Reading replacements in a nanobody against RhuM

The target is the RhuM protein, or possibly one domain of it. Its modeled binding site spans helices, strands and adjoining loops, and the binder is a nanobody (VHH) that meets it with three loops, CDR1, CDR2 and CDR3. All structures here are computed, so every effect on binding is a prediction, not a measurement.

Target sequence: MKRDIIIIEDKAVSVTGNDLWMTATEIAGLFHTTVPAVNAAIRAVRKSDVLNDYEVCRYMQLENGLYADVYALEIIIPVAFRLNTYNTHLFRTWLVGKALAKEKRQAYVMFIQNGKSGYC

Starting nanobody: QVQLVETGGGLVQPGGSLRLSCTASGFDFEDYYMNWVRQAPGKGLEWLSSISPIHGHTLYADSVKGRFTISRDNAKNTLYLQMNSLQPDDTAVYFCAKAGGYAYAYDFDYWGQGTQVTVSS

This is the structural model for those sequences.
């Protein structure tokens, strides 16, 4: 099954698409840490009574034919805030930048240009 | 040093049940996918079941689905296999197997000496 991931290259954060699911191994690689550290962070997030496991974790057959747990962005974000690495700082900075960006610019321009648009 | 010690094997009649246990040491058991595999006389190694580390998601080979149940107790570093409706074809040495890395179910690199299960009248 195809799925999207987060990439950090040359100090820049990007995503490959909208269907984002990453294994603990991929998250550890992303954040330059160990899988046990990622797993401990995931356990801590689960204890905080924040999210429904079925919505944010899947057991998925990967493209290599093997099965693994994969995690949604809703888990990856709090994990990034629980770990202290250079790459988690890059990710958190990127995320804050996205949250503070003025989302309405591109969506409103597309709506207005169609002549039948409303504001969202 | 990685150690996996399987127990609970024995002689059982067709239709009977056994519960296998595997005590793990020498690695952080809670972080690894764990597997049960078996080797019947004169045959190769057959993967039976896997269980994920955090959420306990399970996967079964068709040959045992519905009859065998894998479980784990991370606090005790112990893996279990409940085997019901045993048949003569289930006669084998059963091994507990540790995943070779953290990444996947079914991918294993280390197993113990095994425990013999014999299903016979």
């Amino acid at each position: 099954m195809k799925r999207d991931i987060i990439i950090i290259e040359d100090k820049a954060v990007s995503v490959t698409g909208n269907d984002l699911w990453m294994t603990a191994t991929e998250i550890a690689g992303l954040f330059h840490t160990t899988v046990p550290a990622v797993n401990a962070a995931i356990r801590a997030v689960r204890k905080s009574d924040v999210l429904n496991d079925y919505e944010v974790c899947r057991y998925m057959q990967l493209e290599n034919g093997l099965y693994a747990d994969v995690y949604a962005l809703e888990i990856i974000i709090p994990v990034a805030f629980r770990l202290n690495t250079y790459n988690t700082h890059l990710f958190r900075t990127w995320l804050v930048g996205k949250a503070l960006a003025k989302e309405k610019r591109q969506a409103y321009v597309m709506f207005i240009q169609n002549g039948k648009s409303g504001y969202c | 040093q990685v150690q996996l010690v399987e127990t609970g094997g024995g002689l059982v009649q067709p239709g009977g049940s056994l519960r296998l246990s595997c005590t793990a040491s020498g690695f952080d058991f809670e972080d690894y996918y764990m597997n049960w595999v078996r080797q019947a006389p004169g045959k190769g190694l057959e993967w039976l079941s896997s269980i994920s580390p955090i959420h306990g998601h399970t996967l079964y080979a068709d040959s045992v689905k519905g009859r065998f149940t894998i479980s784990r107790d991370n606090a005790k570093n112990t893996l279990y296999l409940q085997m019901n409706s045993l048949q003569p074809d289930d006669t084998a040495v059963y091994f507990c197997a540790k995943a070779g890395g953290y990444a996947y179910a079914y991918d294993f690199d280390y197993w113990g000496q095994g425990t013999q299960v014999t299903v016979s009248s």

Numbering is sequential along each chain, not by an antibody scheme. Each design is made from and compared with the parent sequence, the best nanobody so far. Residues belong to the binder unless marked as the target's.

Tyr33 in CDR1 rests against target Ala68 and hydrogen-bonds to the backbone of target Asp69. What does Y33L do?

Result: It is expected to reduce affinity and is dropped. Leucine cannot make that hydrogen bond, which may matter in this parent sequence, but the modeled complex is too uncertain to tell.

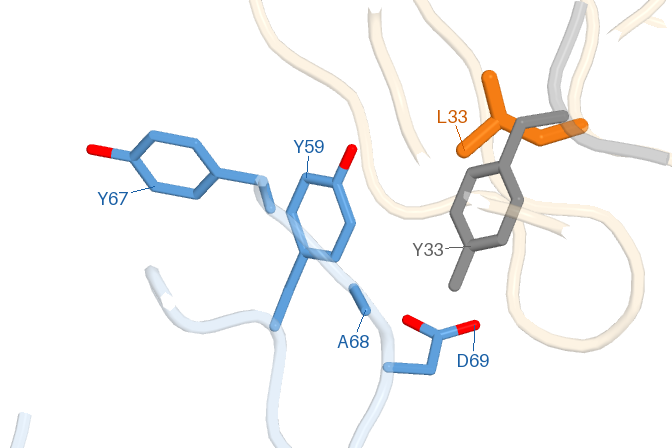
Y33L near target Tyr59, Ala68 and Asp69, with the old side chain gray, the new one orange and target residues blue. Throughout, dashed lines are the polar contacts of just the one model drawn; the text counts only contacts that most of the models share.

His55 contacts target Arg46, Cys57 and Tyr71, His57 meets target Tyr59 and Asp69, and Tyr102 covers target Val35 and Pro36. How do H55R, H57Y and Y102M fare together?

Result: This is a predicted loss, and none is kept. The binder cannot be placed reliably, so contacts offer no explanation.

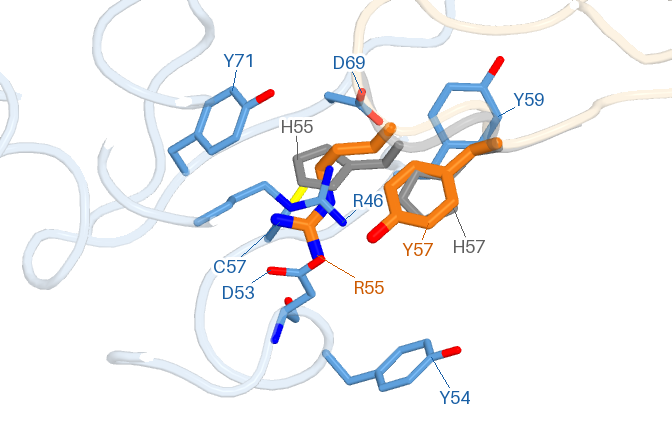
H55R and H57Y, laid onto the parent's pose, near target Arg46, Cys57, Asp69 and Tyr71.

His55 also hydrogen-bonds to target Tyr71. In CDR3, Gly100 has no lasting contact, and Ala103 grazes target Thr25, Tyr67 and Ala68. What follows from H55F, G100L and A103D?

Result: The design is far superior by the score and becomes the parent sequence. Phe55 nestles among target Arg46, Asp53, Val56, Cys57 and Tyr71, while Asp103 hydrogen-bonds to the side chain and backbone of target Thr25. Leu100 finds no regular partner, and Ala105 loses its backbone bond to target Tyr67. A better-filled pocket and a new polar anchor may both help, but their shares cannot be separated.

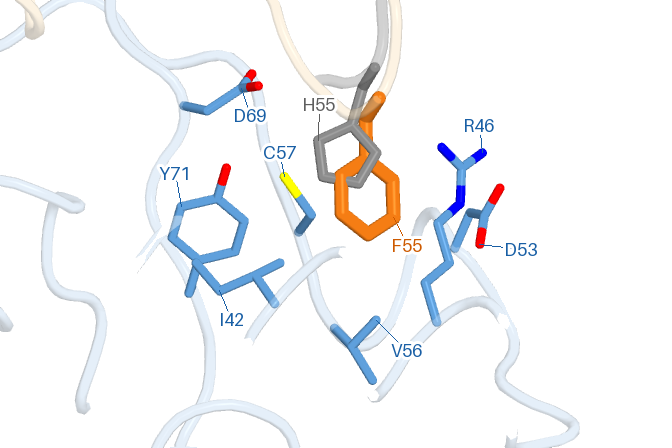
H55F among target Arg46, Asp53, Val56, Cys57 and Tyr71.

His57 in CDR2 now lies against target Cys57 and Tyr59 and hydrogen-bonds to target Asp69. What does H57Y do alone?

Result: Affinity is expected to fall, so histidine stays. Tyrosine bonds to the backbone of target Asp53 and Cys57 and packs more widely, but gives up target Asp69. The bond to that charged side chain may be worth more than the added contacts.

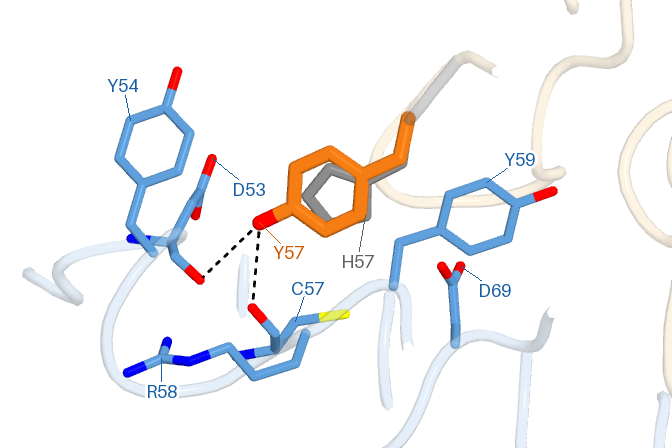
H57Y beside target Asp53, Cys57, Tyr59 and Asp69.

Asp103 hydrogen-bonds to target Thr25. How does D103Q compare?

Result: Predicted affinity is about the same, and aspartate is retained. Glutamine touches target Thr25 without those bonds, while Ala105 regains its backbone bond to target Tyr67, perhaps in compensation.

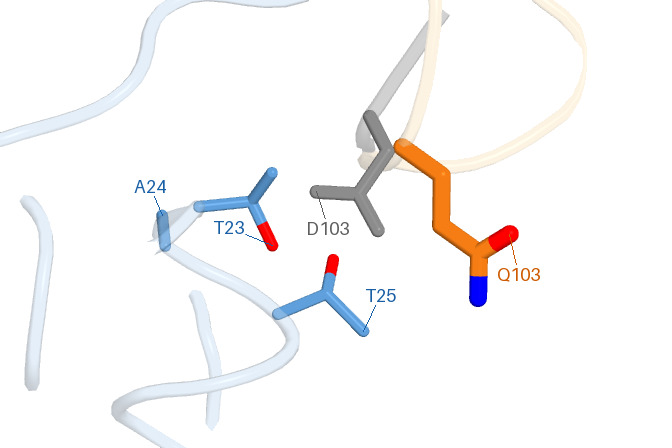
D103Q beside target Thr23, Ala24 and Thr25.

Tyr33 still bonds to the backbone of target Asp69. What happens with the larger ring of Y33W?

Result: The design is level by the score and is not adopted. Trp33 leans on target Tyr59, and Leu59 shifts there from target Tyr67. New packing may offset the missing hydrogen bond.

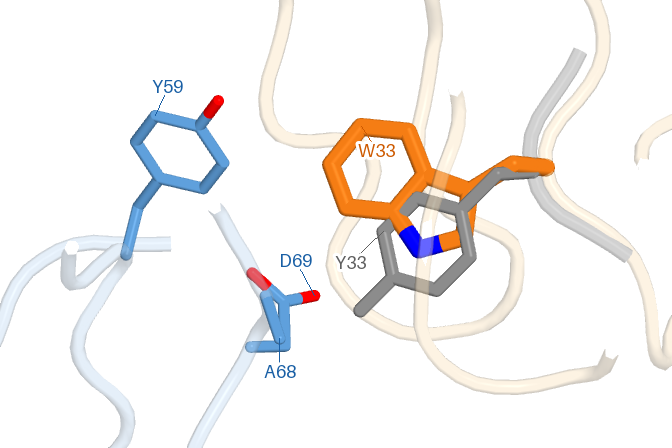
Y33W near target Tyr59, Ala68 and Asp69.

What if Y33D replaces the same tyrosine, and its bond to target Asp69, with a short acid?

Result: Little change in affinity is predicted, and tyrosine stays. Asp33 only brushes target Tyr59, and Tyr104 loses target Leu62 and Asn64, but Ala105 recovers its bond to target Tyr67. This parent sequence apparently manages without the ring at position 33.

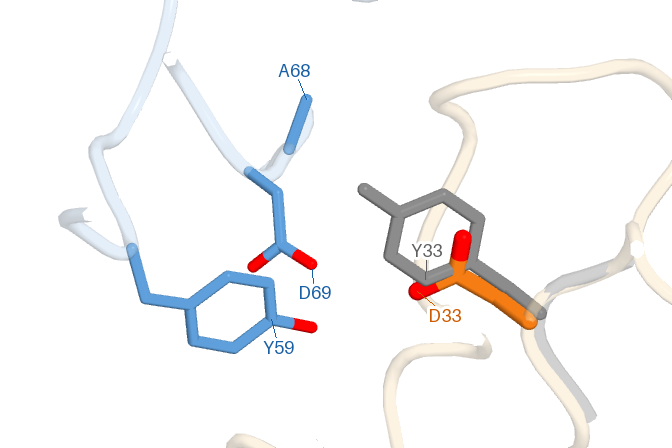
Y33D near target Tyr59, Ala68 and Asp69.

Tyr33 and Ser52 both hydrogen-bond to target Asp69, and Phe55 fills the pocket by target Tyr71. What comes of Y33K, S52I and F55V?

Result: The predicted loss is large, and all three are discarded. No dependable binding arrangement emerges. Removing serine's hydroxyl while shrinking the pocket residue is a plausible cause, though no single replacement can be blamed.

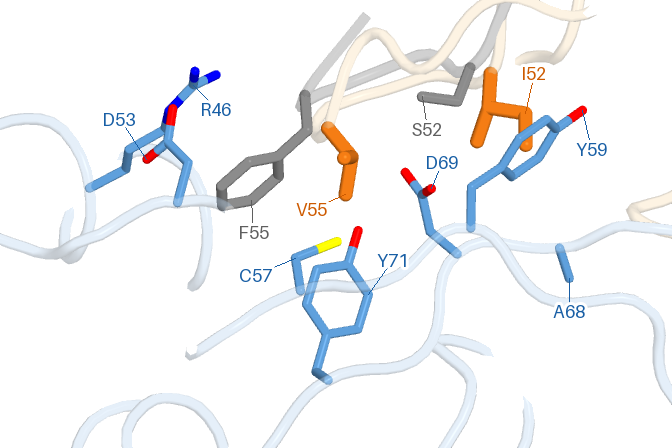
F55V and S52I, laid onto the parent's pose, near target Arg46, Cys57, Asp69 and Tyr71.

Tyr104 in CDR3 touches target Leu62, Leu66 and Ala68 and hydrogen-bonds to target Asn64. What is the effect of Y104D?

Result: Predicted affinity holds roughly steady, and the parent sequence stands. Asp104 keeps only target Leu66, suggesting that the ring's other contacts add little on balance.

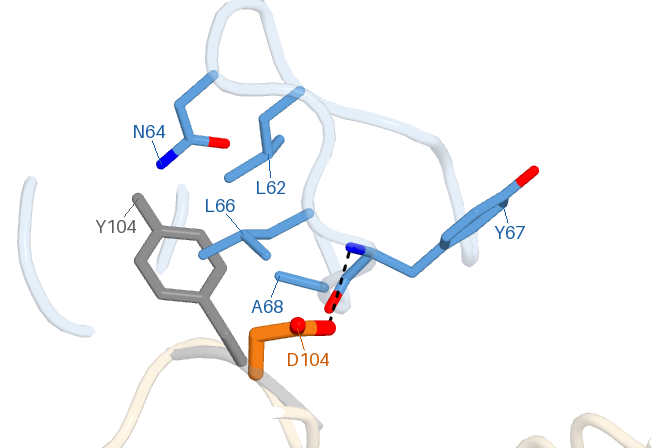
Y104D beside target Leu62, Asn64, Leu66 and Ala68.

Ala105 in CDR3 makes only glancing contact with target Tyr67. How does A105W fare?

Result: It is inferior by the score and is set aside. Tryptophan merely skims target Tyr59 and Tyr67, while Leu59 loses its packing against the latter. The bulk seems to disturb a neighbor without supplying a useful contact.

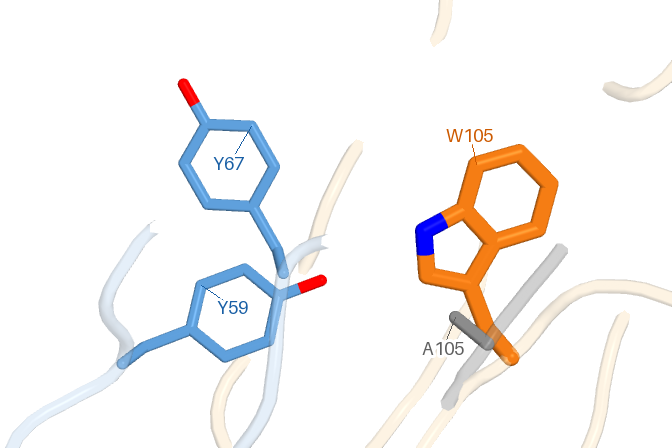
A105W near target Tyr59 and Tyr67.

Ser52 in CDR2 hydrogen-bonds to target Asp69. What does S52P do?

Result: It is expected to reduce affinity, so serine remains. Proline hardly reaches target Asp69, Tyr33 switches from that residue's backbone to its side chain, and Asp31 loses its bond to target Asn39. Proline has no hydrogen-bond donor and restricts the backbone, and either could explain the cost.

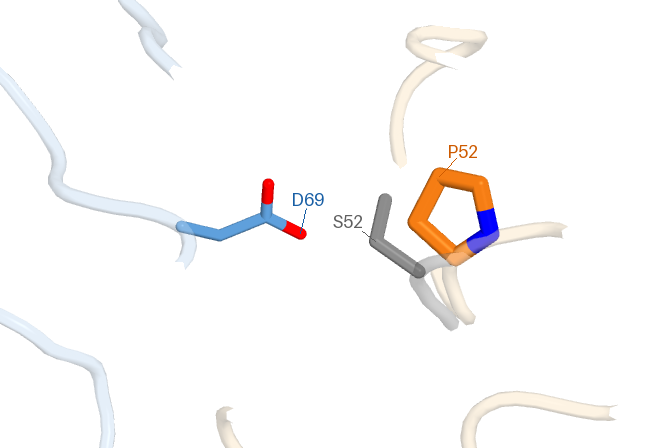
S52P beside target Asp69.

Asp103 holds both the backbone and side chain of target Thr25. How does the smaller D103S compare?

Result: The two are comparable by the score, and aspartate stays. Serine keeps the side-chain bond, and Ala105 again bonds to target Tyr67. A negative charge appears unnecessary here.

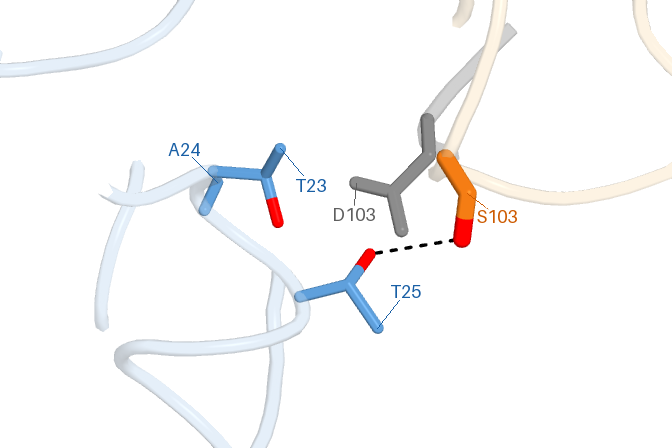
D103S beside target Thr23, Ala24 and Thr25.

Phe55 occupies its pocket, His57 bonds to target Asp69, and Tyr102 covers target Val35 and Pro36. What do F55L, H57Y and Y102W do together?

Result: They are expected to reduce affinity sharply and are not kept. Leu55 misses target Asp53 and Val56, Tyr57 gives up target Asp69, and Trp102 loses target Pro36. H57Y is unfavorable alone, and the other lost contacts may add to its cost.

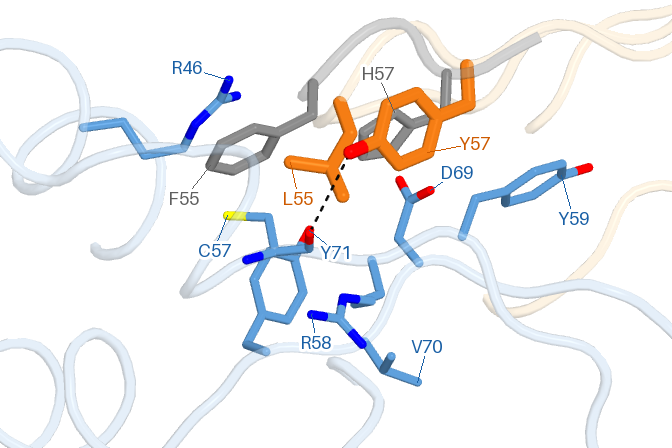
F55L and H57Y near target Arg46, Cys57, Tyr59, Asp69 and Tyr71.

Ser52 meets the target through its hydrogen bond to target Asp69. What happens with S52T?

Result: This is a predicted gain, and the design becomes the parent sequence. Threonine preserves the bond and adds packing against target Tyr59 and Asp69, although Tyr104 loses several contacts. The extra methyl group probably fills space beside the hydroxyl.

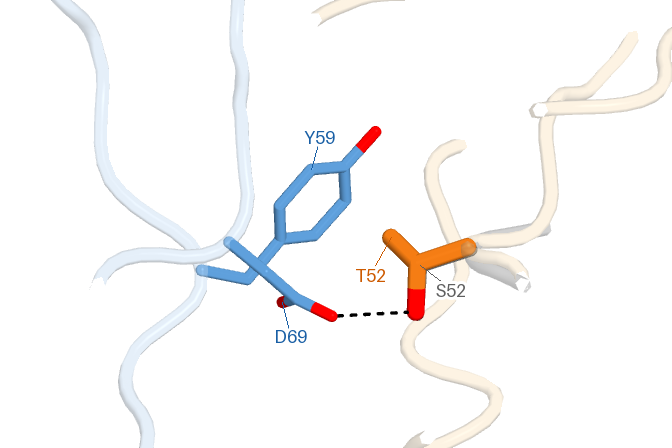
S52T beside target Tyr59 and Asp69.

Glu30 in CDR1 forms a salt bridge with target Arg43, Phe55 sits by target Tyr71, and Tyr102 rests on target Val35 and Pro36. How do E30W, F55S and Y102W fare?

Result: The design is far inferior by the score and is dropped. Its position on the target is uncertain, but losing both a charge pair and the pocket's ring could account for the decline.

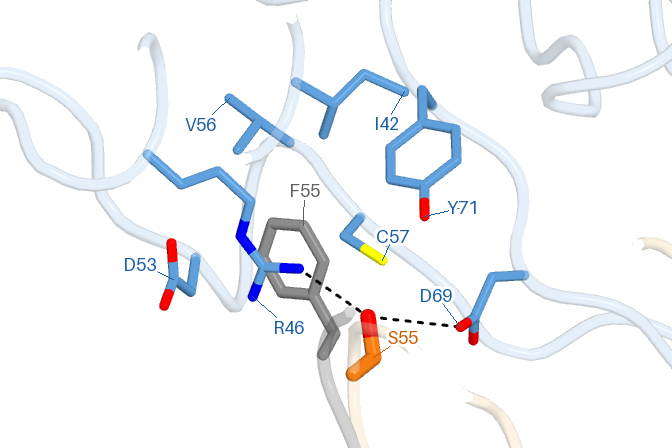
F55S among target Arg46, Asp53, Val56, Cys57 and Tyr71.

Phe55 contacts target Arg46, Asp53, Val56, Cys57 and Tyr71. What does F55V do alone?

Result: It brings a predicted loss, so phenylalanine stays. Valine touches target Cys57, Asp69 and Tyr71 but no longer reaches target Arg46, Asp53 or Val56. A nonpolar side chain apparently also needs enough size to span this pocket.

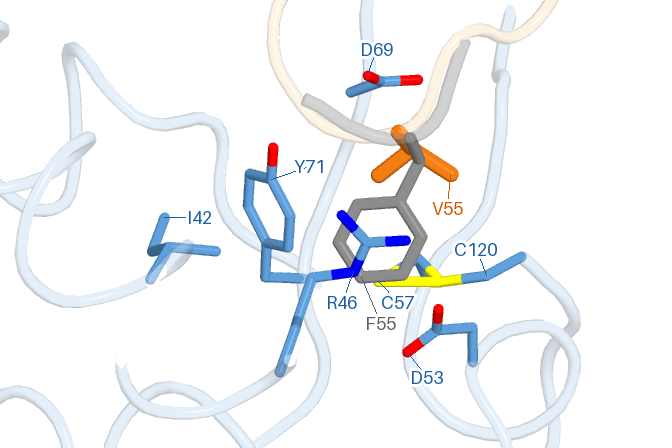
F55V among target Arg46, Asp53, Cys57, Asp69 and Tyr71.

Asp107 in CDR3 has no persistent contact with the target. What is the effect of D107P?

Result: It is expected to enhance affinity and is carried forward. Proline has no regular partner either, but Tyr104 regains target Leu62 and Asn64, and Tyr33 shifts its packing from target Ala68 to target Tyr59. Glu30 loses its backbone bond to target Arg43. These exchanges do not clearly explain the gain; proline may steady the loop in a suitable shape.

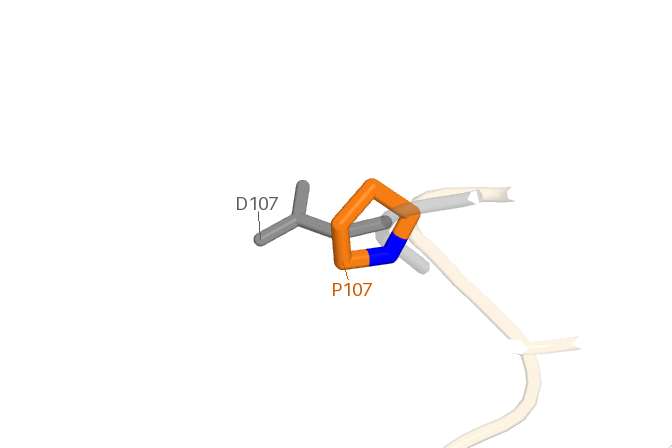
D107P, with no target residue close enough to be drawn.

The best design overall carries S52T, H55F, G100L, A103D and D107P. It is far superior to the start by the score, and its interface is predicted with confidence.

Final nanobody: QVQLVETGGGLVQPGGSLRLSCTASGFDFEDYYMNWVRQAPGKGLEWLSSITPIFGHTLYADSVKGRFTISRDNAKNTLYLQMNSLQPDDTAVYFCAKALGYDYAYPFDYWGQGTQVTVSS

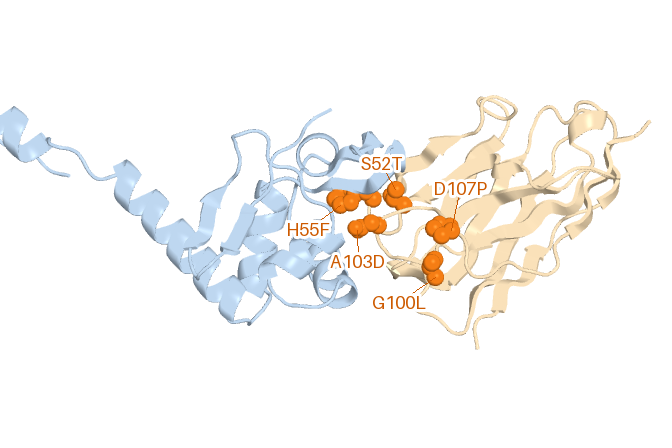
The final complex, with the target pale blue, the binder pale orange and side chains that differ from the start as orange spheres.

The predictions favor a binder anchored through CDR2. Phenylalanine suits position 55, spanning the pocket around target Val56 and Tyr71. Threonine at 52 and histidine at 57 both hydrogen-bond to target Asp69. Around this core, the best design keeps acidic Glu30 and Asp31 against target Arg43, with Ile54 and Tyr102 on the helical surface, although none of these four is tested alone.

In CDR3, the predictions favor proline at 107 and accept aspartate, glutamine or serine at 103, facing target Thr25. Position 104 tolerates aspartate, and position 33 accepts tryptophan or aspartate in an improved parent sequence, though leucine is a predicted loss in the starting one. The replacements to avoid are smaller side chains at 55, tyrosine at 57, proline at 52 and tryptophan at 105.